Client: The site I care about features a phenylalanine on a loop, near helices bearing both charged and oily side chains. The target is a YpoC-like domain-containing protein from Fervidibacillus, possibly just one domain of it.

Target sequence: MKKVPELDDPLFYVEKFLPKDFFLPDYDYYVFHSSQQPWLEGEKALKEILKQWEENKRVLEPLFKRRETEEVKKVMIASIALFLQYLFWSNEQPVNLNVLKDQVNQLKVKPINAMERLGFIMNRPMLHHSYIQLKELFVEQEKAYYKYLTIKKRL

Starting minibinder, 84 residues: MSFLEKKKEFEKYLKEVEKRAEGEGSEKLEELAEFLAENPGLFYQQQGKIYSFLEKKGIKKEKIEEILAELRRKIEEEEEKLEQ

This is the structural model for those sequences.
Amino acid sequence: MKKVPELDDPLFYVEKFLPKDFFLPDYDYYVFHSSQQPWLEGEKALKEILKQWEENKRVLEPLFKRRETEEVKKVMIASIALFLQYLFWSNEQPVNLNVLKDQVNQLKVKPINAMERLGFIMNRPMLHHSYIQLKELFVEQEKAYYKYLTIKKRL
Amino acid sequence: MSFLEKKKEFEKYLKEVEKRAEGEGSEKLEELAEFLAENPGLFYQQQGKIYSFLEKKGIKKEKIEEILAELRRKIEEEEEKLEQ
């Protein structure tokens, strides 16, 4: 399997995971130069990410209640990947985790203190507080994206 | 196998998961577990879609969780075979 620096974060190698399992369209773009670029397809691709996030929340709620920490961790890793896609695709670019702090700092459409909050969540994905913060990040990013769309339409 | 091809392959099994939720045994569920074991993160990325699909079919949440747990166990078994 080919390493992709833009997707090469240790979080997505936990267990038997591989970055391509979570970032397939981005992986195909970087490795195979695929013409499929969902980050340029506007609201449609982003709404599908939010739909998957809603579905993941339904899975996570009972896992947290039963304190199934190892399964929580795995679903949270997948959910963090969804947020990263939502964040970068909202900015019309593929996911890029290479020096993540620099990449996030350059994004125009992002939550307040996004890198600090992401850093916490990615470091301790199994915590219930991380789940709460991830929910807040998704809501804030959606609001920021629609504000961006309104501004873009005026130009 | 490309992203679209993996998603299409996964979607073929949704009806088989529904059959299992309704009490049927399914050789196709074993095939799904084998496919997911070869794509280790895909289950965790897509299990919410299974949840939503079954919920739309009127399957109770407790049963959906049982099916997801069963599938998880089958995937782990297939992963052990691949390591041998």

Consultant: All structures and outcomes here are model predictions, not experimental results. Each candidate carries mutations in the binder and is compared with the running best, initially your starting design.

Client: Is the p.Tyr44His candidate a poorer binder than the running best?

Consultant: Yes, it is predicted to be poorer. In helix 3, Tyr44 rests against target Phe17, Glu71 and Lys74 and hydrogen-bonds to Glu71. With histidine, no reliable complex emerges, perhaps because the smaller, more polar ring covers that surface badly.

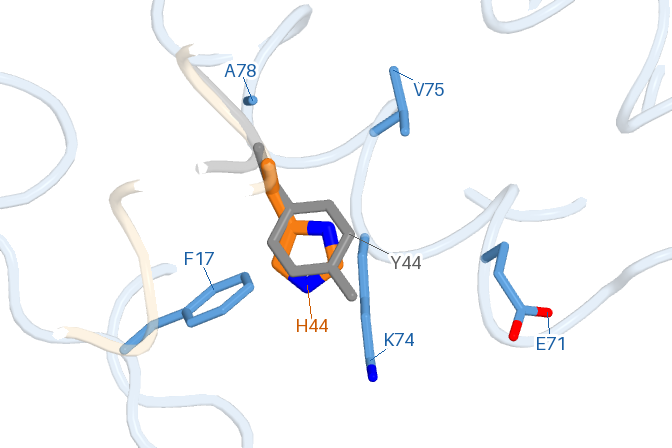
The p.Tyr44His mutation beside target Phe17, Glu71 and Lys74, with the old side chain gray, the new one orange and target residues blue. Dashes in these pictures mark polar contacts in a single prediction; the text follows the consensus of the predictions, so the two can differ.

Client: Up, down or flat: binding after p.Leu42Trp + p.Glu79Tyr?

Consultant: Sharply up in the prediction, making this the running best. Leu42, in helix 3, has no lasting contact, whereas tryptophan lies against target Asp21. In helix 4, tyrosine settles onto target Lys16, which Glu79 only grazes. Binder Asn39 also gains a hydrogen bond to target Asp21, though some others are lost. Broad rings plausibly cover more surface, but neither mutation can take sole credit.

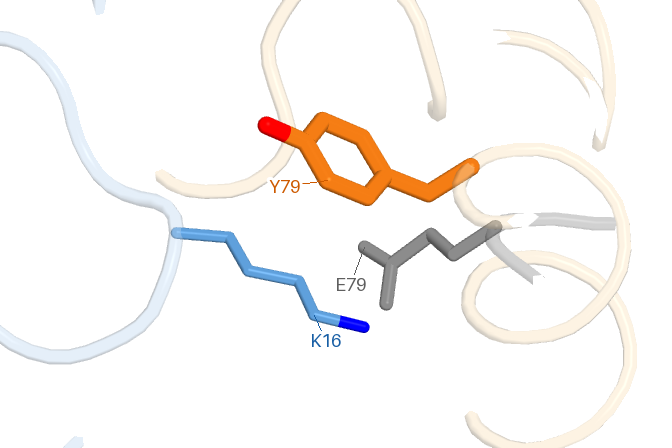
The p.Glu79Tyr mutation with target Lys16.

Client: After p.Gln47Leu, does binding go down?

Consultant: Yes, predicted binding falls. Gln47, in helix 3, sits against target Val59, while leucine only brushes Val59 and Val75. Binder Tyr51 and Glu65 also lose packing against target Arg58 and Pro62, respectively, suggesting a small shift in fit.

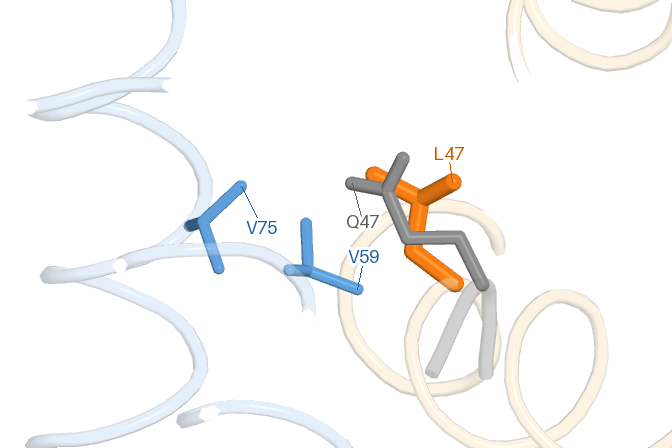
The p.Gln47Leu mutation with target Val59 and Val75.

Client: Evaluate p.Phe3Tyr + p.Glu65Phe: better, worse or equivalent?

Consultant: Better, as modelled, and it becomes the running best. In helix 1, Tyr3 keeps phenylalanine's contacts with target Leu24 and Pro25. In helix 4, Phe65 gives up a salt bridge to target Arg66 but lies across Pro62, Leu63 and Arg66. A ring may suit that largely oily patch, although the mutations aren't tested separately.

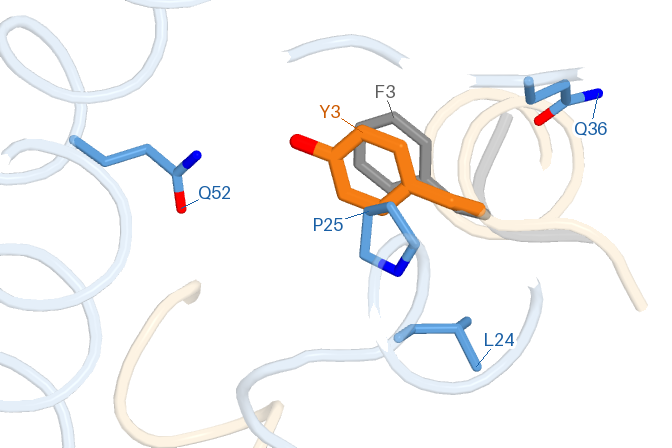
The p.Phe3Tyr mutation with target Leu24, Pro25, Gln36 and Gln52.

Client: Does p.Tyr44Phe + p.Lys49Ile make a poorer binder?

Consultant: Yes, far poorer by prediction, with no dependable pose. In the running best, Tyr44 contacts target Phe17 and Lys74, and its backbone hydrogen-bonds to Asn56. Lys49, also in helix 3, skims target Glu55. Losing the hydroxyl, the positive charge or both could be responsible.

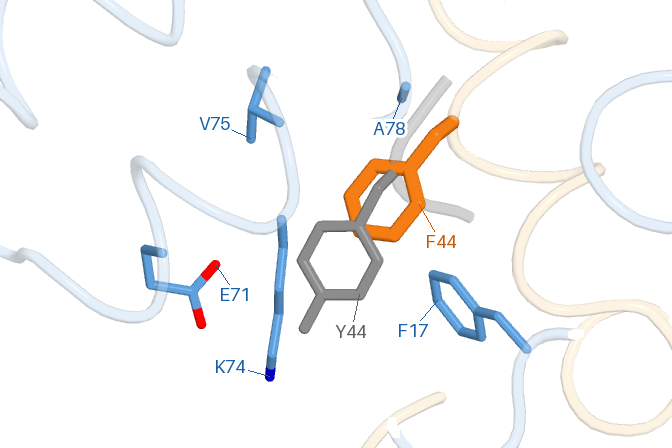
The p.Tyr44Phe mutation with target Phe17, Glu71 and Lys74.

Client: Which way does binding move with p.Leu4Val + p.Tyr44Ile?

Consultant: Steeply down, in the model. Shortening Leu4 in helix 1 loosens its contact with target Gln36. Ile44 touches target Phe17, Lys74, Val75 and Ala78, but the backbone bond to Asn56 disappears, and binder Gln45 lets go of target Ala78 and Leu82. The branched side chain may seat the helix differently.

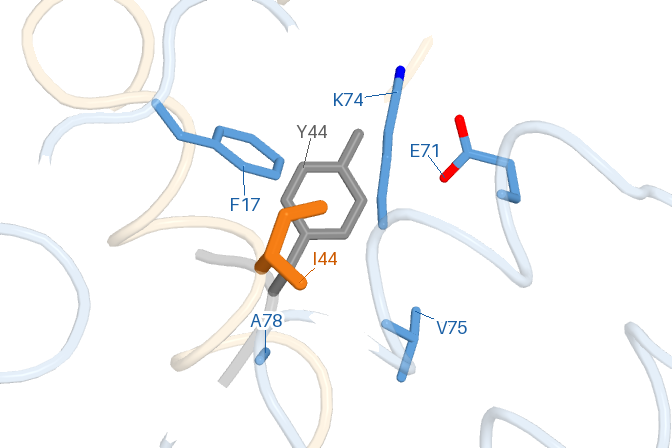
The p.Tyr44Ile mutation with target Phe17, Lys74, Val75 and Ala78.

Client: Does binding drop after p.Gln46Leu + p.Gly48Gln?

Consultant: Yes, a large drop is predicted, and the binder finds no convincing placement. Both positions are in helix 3. Leucine cannot make Gln46's side-chain hydrogen bond to target Gln52. Gly48 lies close to target Glu55, Asn56 and Val59, where glutamine may not fit.

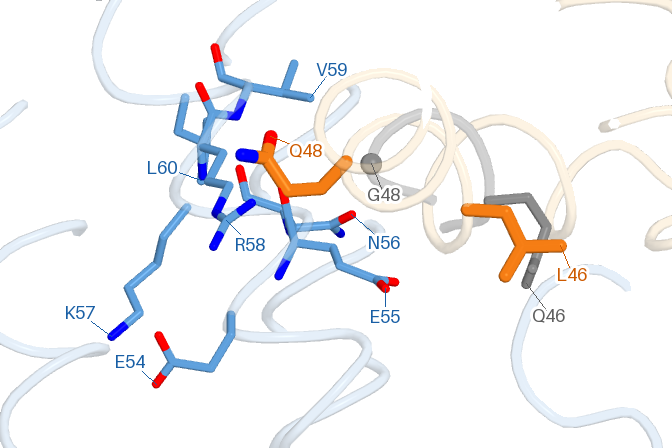
The p.Gln46Leu + p.Gly48Gln candidate laid onto the earlier pose, near target Glu55, Asn56 and Val59.

Client: How do you rate p.Asn39Asp + p.Tyr44Gln?

Consultant: A much worse binder, computationally, with no trustworthy pose. Asn39, in a loop, hydrogen-bonds to target Asp21, so aspartate would probably bring like charges together. Glutamine meanwhile removes the ring beside target Phe17 and Lys74. Either could hurt.

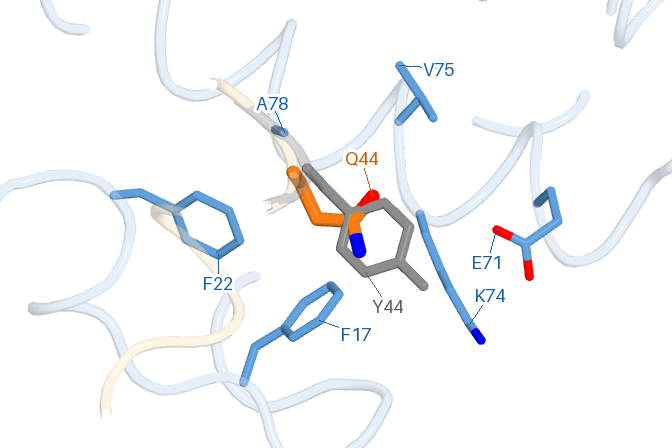
The p.Tyr44Gln mutation laid onto the earlier pose, near target Phe17 and Lys74.

Client: Is p.Tyr51Arg + p.Glu55Ile poorer than the running best?

Consultant: Yes, it is expected to bind less well. In helix 3, Tyr51 covers target Arg58 and Val59, while arginine keeps only Arg58, a like charge. Isoleucine removes binder Glu55's salt bridge to that same residue, and binder Phe65 slips off target Pro62.

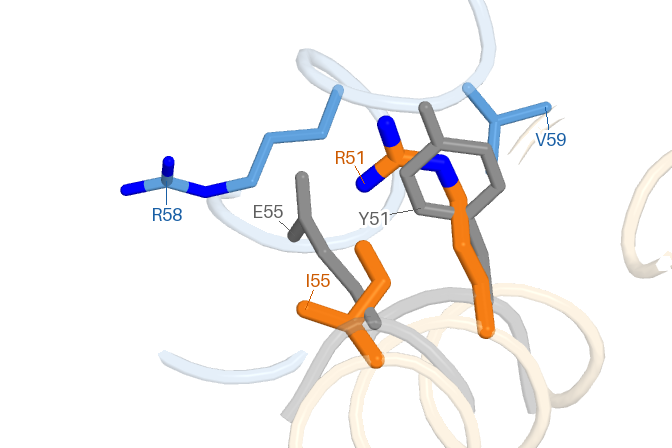
The p.Tyr51Arg + p.Glu55Ile mutations with target Arg58 and Val59.

Client: Up, down or flat for p.Lys49Arg + p.Glu55Ala?

Consultant: Flat in the prediction, so neither is kept. Arg49 leans more fully on target Glu55 than lysine does, while alanine loses the bridge to target Arg58. Binder Tyr3 and the Gly48 backbone gain hydrogen bonds to target Gln52 and Asn56, respectively. The bridge may be dispensable, or the gains may offset it.

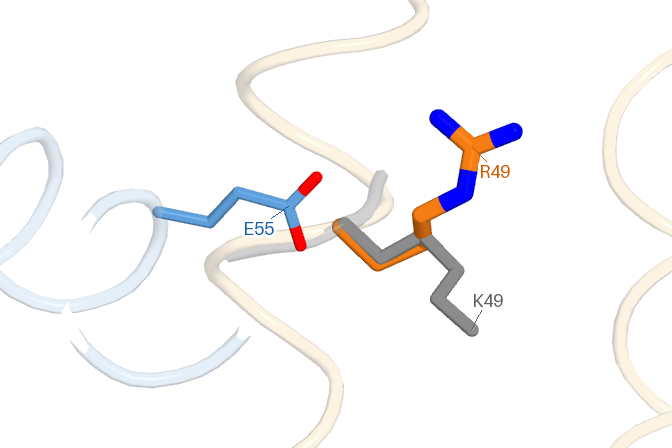
The p.Lys49Arg mutation with target Glu55.

Client: With p.Arg72Tyr + p.Glu83Met, does binding go down?

Consultant: No, modelled binding stays about level, and the running best stands. In helix 4, Arg72's salt bridge to target Glu71 gives way to a glancing tyrosine contact with Lys74. Position 83 has no stable contact either way. That bridge seems not to be essential.

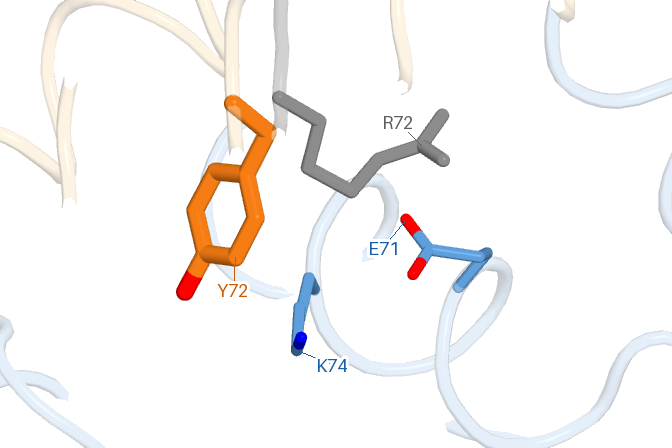
The p.Arg72Tyr mutation with target Glu71 and Lys74.

Client: Evaluate p.Gly41Val.

Consultant: A far worse binder by prediction, lacking a credible pose. Gly41, in helix 3, hydrogen-bonds through its backbone to target Asp21. That close approach probably leaves no room for valine's branches.

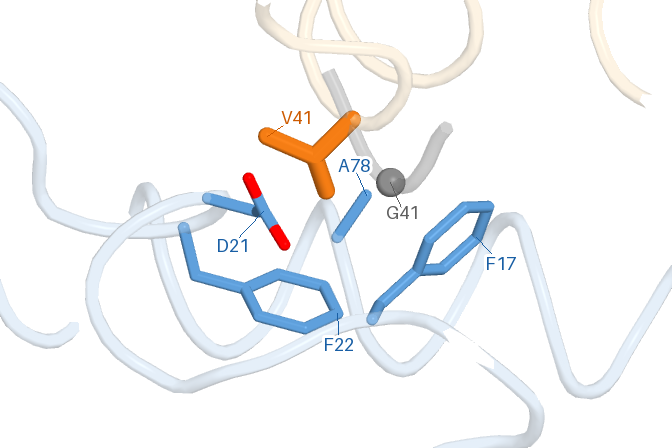
The p.Gly41Val mutation with target Phe17, Asp21, Phe22 and Ala78.

Client: Is the p.Tyr3Phe + p.Gly48Arg candidate a poorer binder?

Consultant: Yes, much poorer as modelled, with its placement uncertain. Phenylalanine at position 3 already contacts target Leu24 and Pro25 in earlier designs. I therefore suspect arginine, crowded against target Glu55, Asn56 and Val59 where glycine fits.

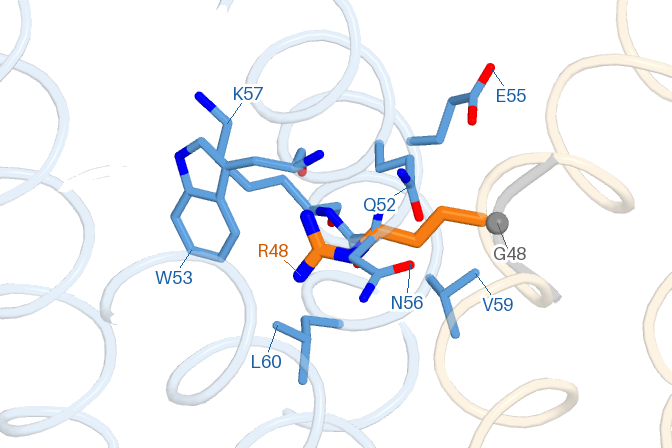
The p.Gly48Arg mutation laid onto the earlier pose, near target Glu55, Asn56 and Val59.

Client: Where does binding go after p.Gln47Leu + p.Lys49Arg?

Consultant: It is predicted to stay flat, so neither carries forward. Leu47 now rests on target Val75 as well as Val59, and Arg49 contacts target Glu55 and forms a salt bridge with Glu48. Arginine might offset leucine's earlier cost, but the background has changed too.

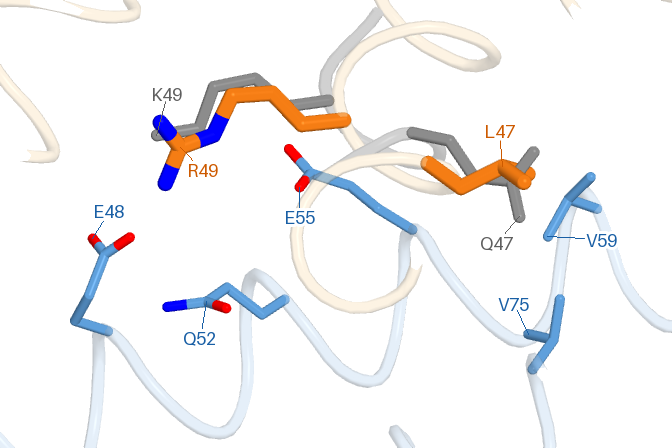
The p.Gln47Leu + p.Lys49Arg mutations with target Glu48, Glu55, Val59 and Val75.

Client: Does p.Tyr44Asn lower binding?

Consultant: Yes, the computed fall is large, and no reliable pose remains. Asparagine is probably too short and polar to replace tyrosine against target Phe17 and Lys74. Like histidine, it points to position 44 with no second mutation involved.

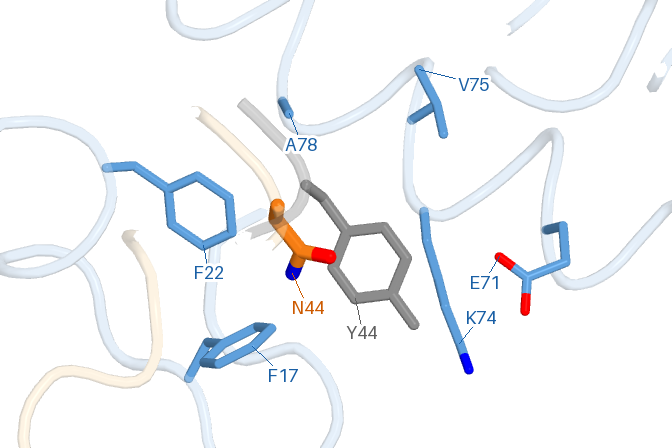
The p.Tyr44Asn mutation with target Phe17, Phe22 and Lys74.

Client: Better, worse or equivalent: p.Lys6Tyr + p.Glu55Asp?

Consultant: Worse, in the prediction. In helix 1, Tyr6 merely brushes target Leu24, as lysine does. The shorter Asp55 loses the bridge to target Arg58, and binder Asn39 switches its hydrogen bond from target Asp21 to Lys20. Since the alanine candidate tolerates losing that bridge, the cause is unclear.

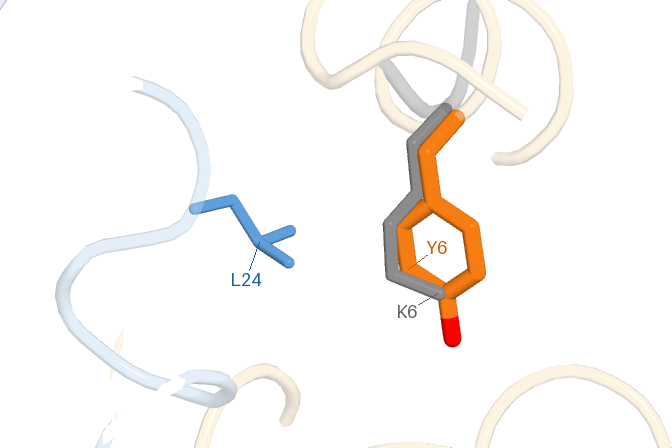
The p.Lys6Tyr mutation with target Leu24.

Client: Does p.Gln47Phe + p.Gly48Arg give a poorer binder?

Consultant: Yes, predicted binding is far weaker, and the complex is poorly defined. Both add bulk where glutamine and glycine face target Val59. Every candidate replacing Gly48 fares badly, which suggests crowding, though each carries another mutation.

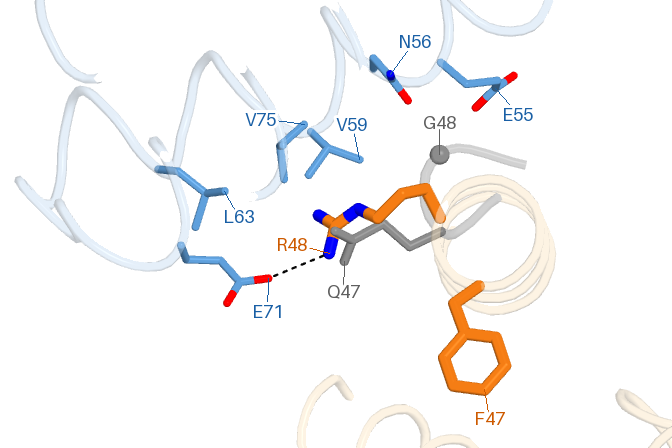
The p.Gln47Phe + p.Gly48Arg mutations with target Glu55, Asn56, Val59 and Val75.

Client: Up, down or flat after p.Tyr51Thr?

Consultant: Down, as modelled. Threonine loses target Arg58 and hardly reaches Val59, and binder Phe65 again leaves target Pro62. Together with the arginine candidate, this suggests that tyrosine's ring both covers Val59 and helps seat Phe65.

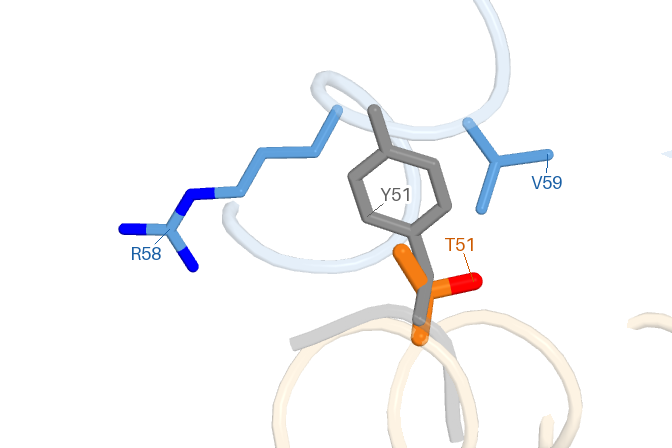
The p.Tyr51Thr mutation with target Arg58 and Val59.

Client: After p.Gln45Ile, does binding go down?

Consultant: No, predicted binding rises, giving a new running best. Gln45, in helix 3, contacts target Phe22, Ala78 and Leu82 and hydrogen-bonds to Ala78's backbone. Isoleucine gives up that bond and nestles against Phe22 and Gln52. A nonpolar side chain may be easier to bury beside Phe22 than an amide.

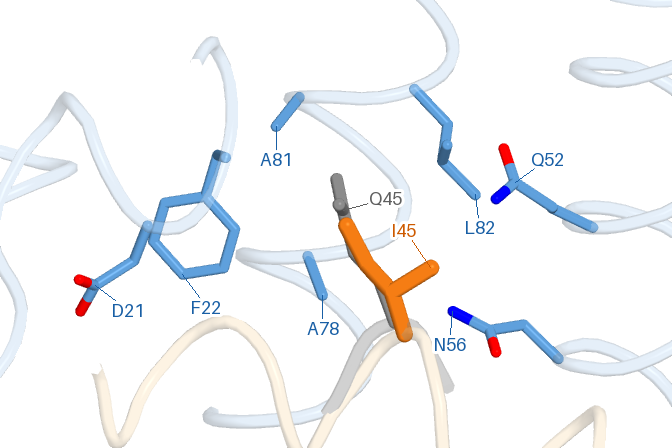
The p.Gln45Ile mutation with target Phe22, Gln52, Ala78 and Leu82.

Client: Which design comes out best overall?

Consultant: That one, carrying p.Phe3Tyr + p.Leu42Trp + p.Gln45Ile + p.Glu65Phe + p.Glu79Tyr. It is predicted to bind far better than the starting design, with a confidently modelled interface.

Final sequence: MSYLEKKKEFEKYLKEVEKRAEGEGSEKLEELAEFLAENPGWFYIQQGKIYSFLEKKGIKKEKIFEILAELRRKIEEEYEKLEQ

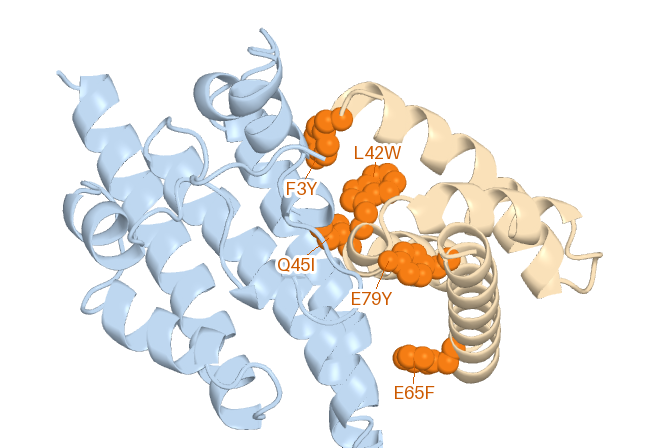
The whole final complex, with the target pale blue, the binder pale orange and side chains that differ from the start as orange spheres.

Client: So what does this target want from a binder?

Consultant: The predictions favor a closely seated helix 3. Keep Tyr44 against target Phe17 and Lys74, Tyr51 over target Arg58 and Val59, and nonpolar Ile45 beside target Phe22. Keep glycine at 41 and probably 48, where space looks tight, and Asn39 as a neutral hydrogen-bond partner for target Asp21.

Around that core they favor aromatic rings: Trp42 at target Asp21, Tyr79 at Lys16, Phe65 at Pro62 and Leu63, and Tyr3 at Leu24 and Pro25. These arrive in pairs, so their individual worth is unknown. The salt bridges from binder Glu55 and Arg72 look more negotiable.

Avoid replacing Tyr44, shrinking Tyr51 or adding bulk at those glycines, and be wary of placing like charges beside target Asp21 or Arg58. Extra hydrophobicity alone is not enough, since leucine at binder position 47 brings no predicted gain in either candidate.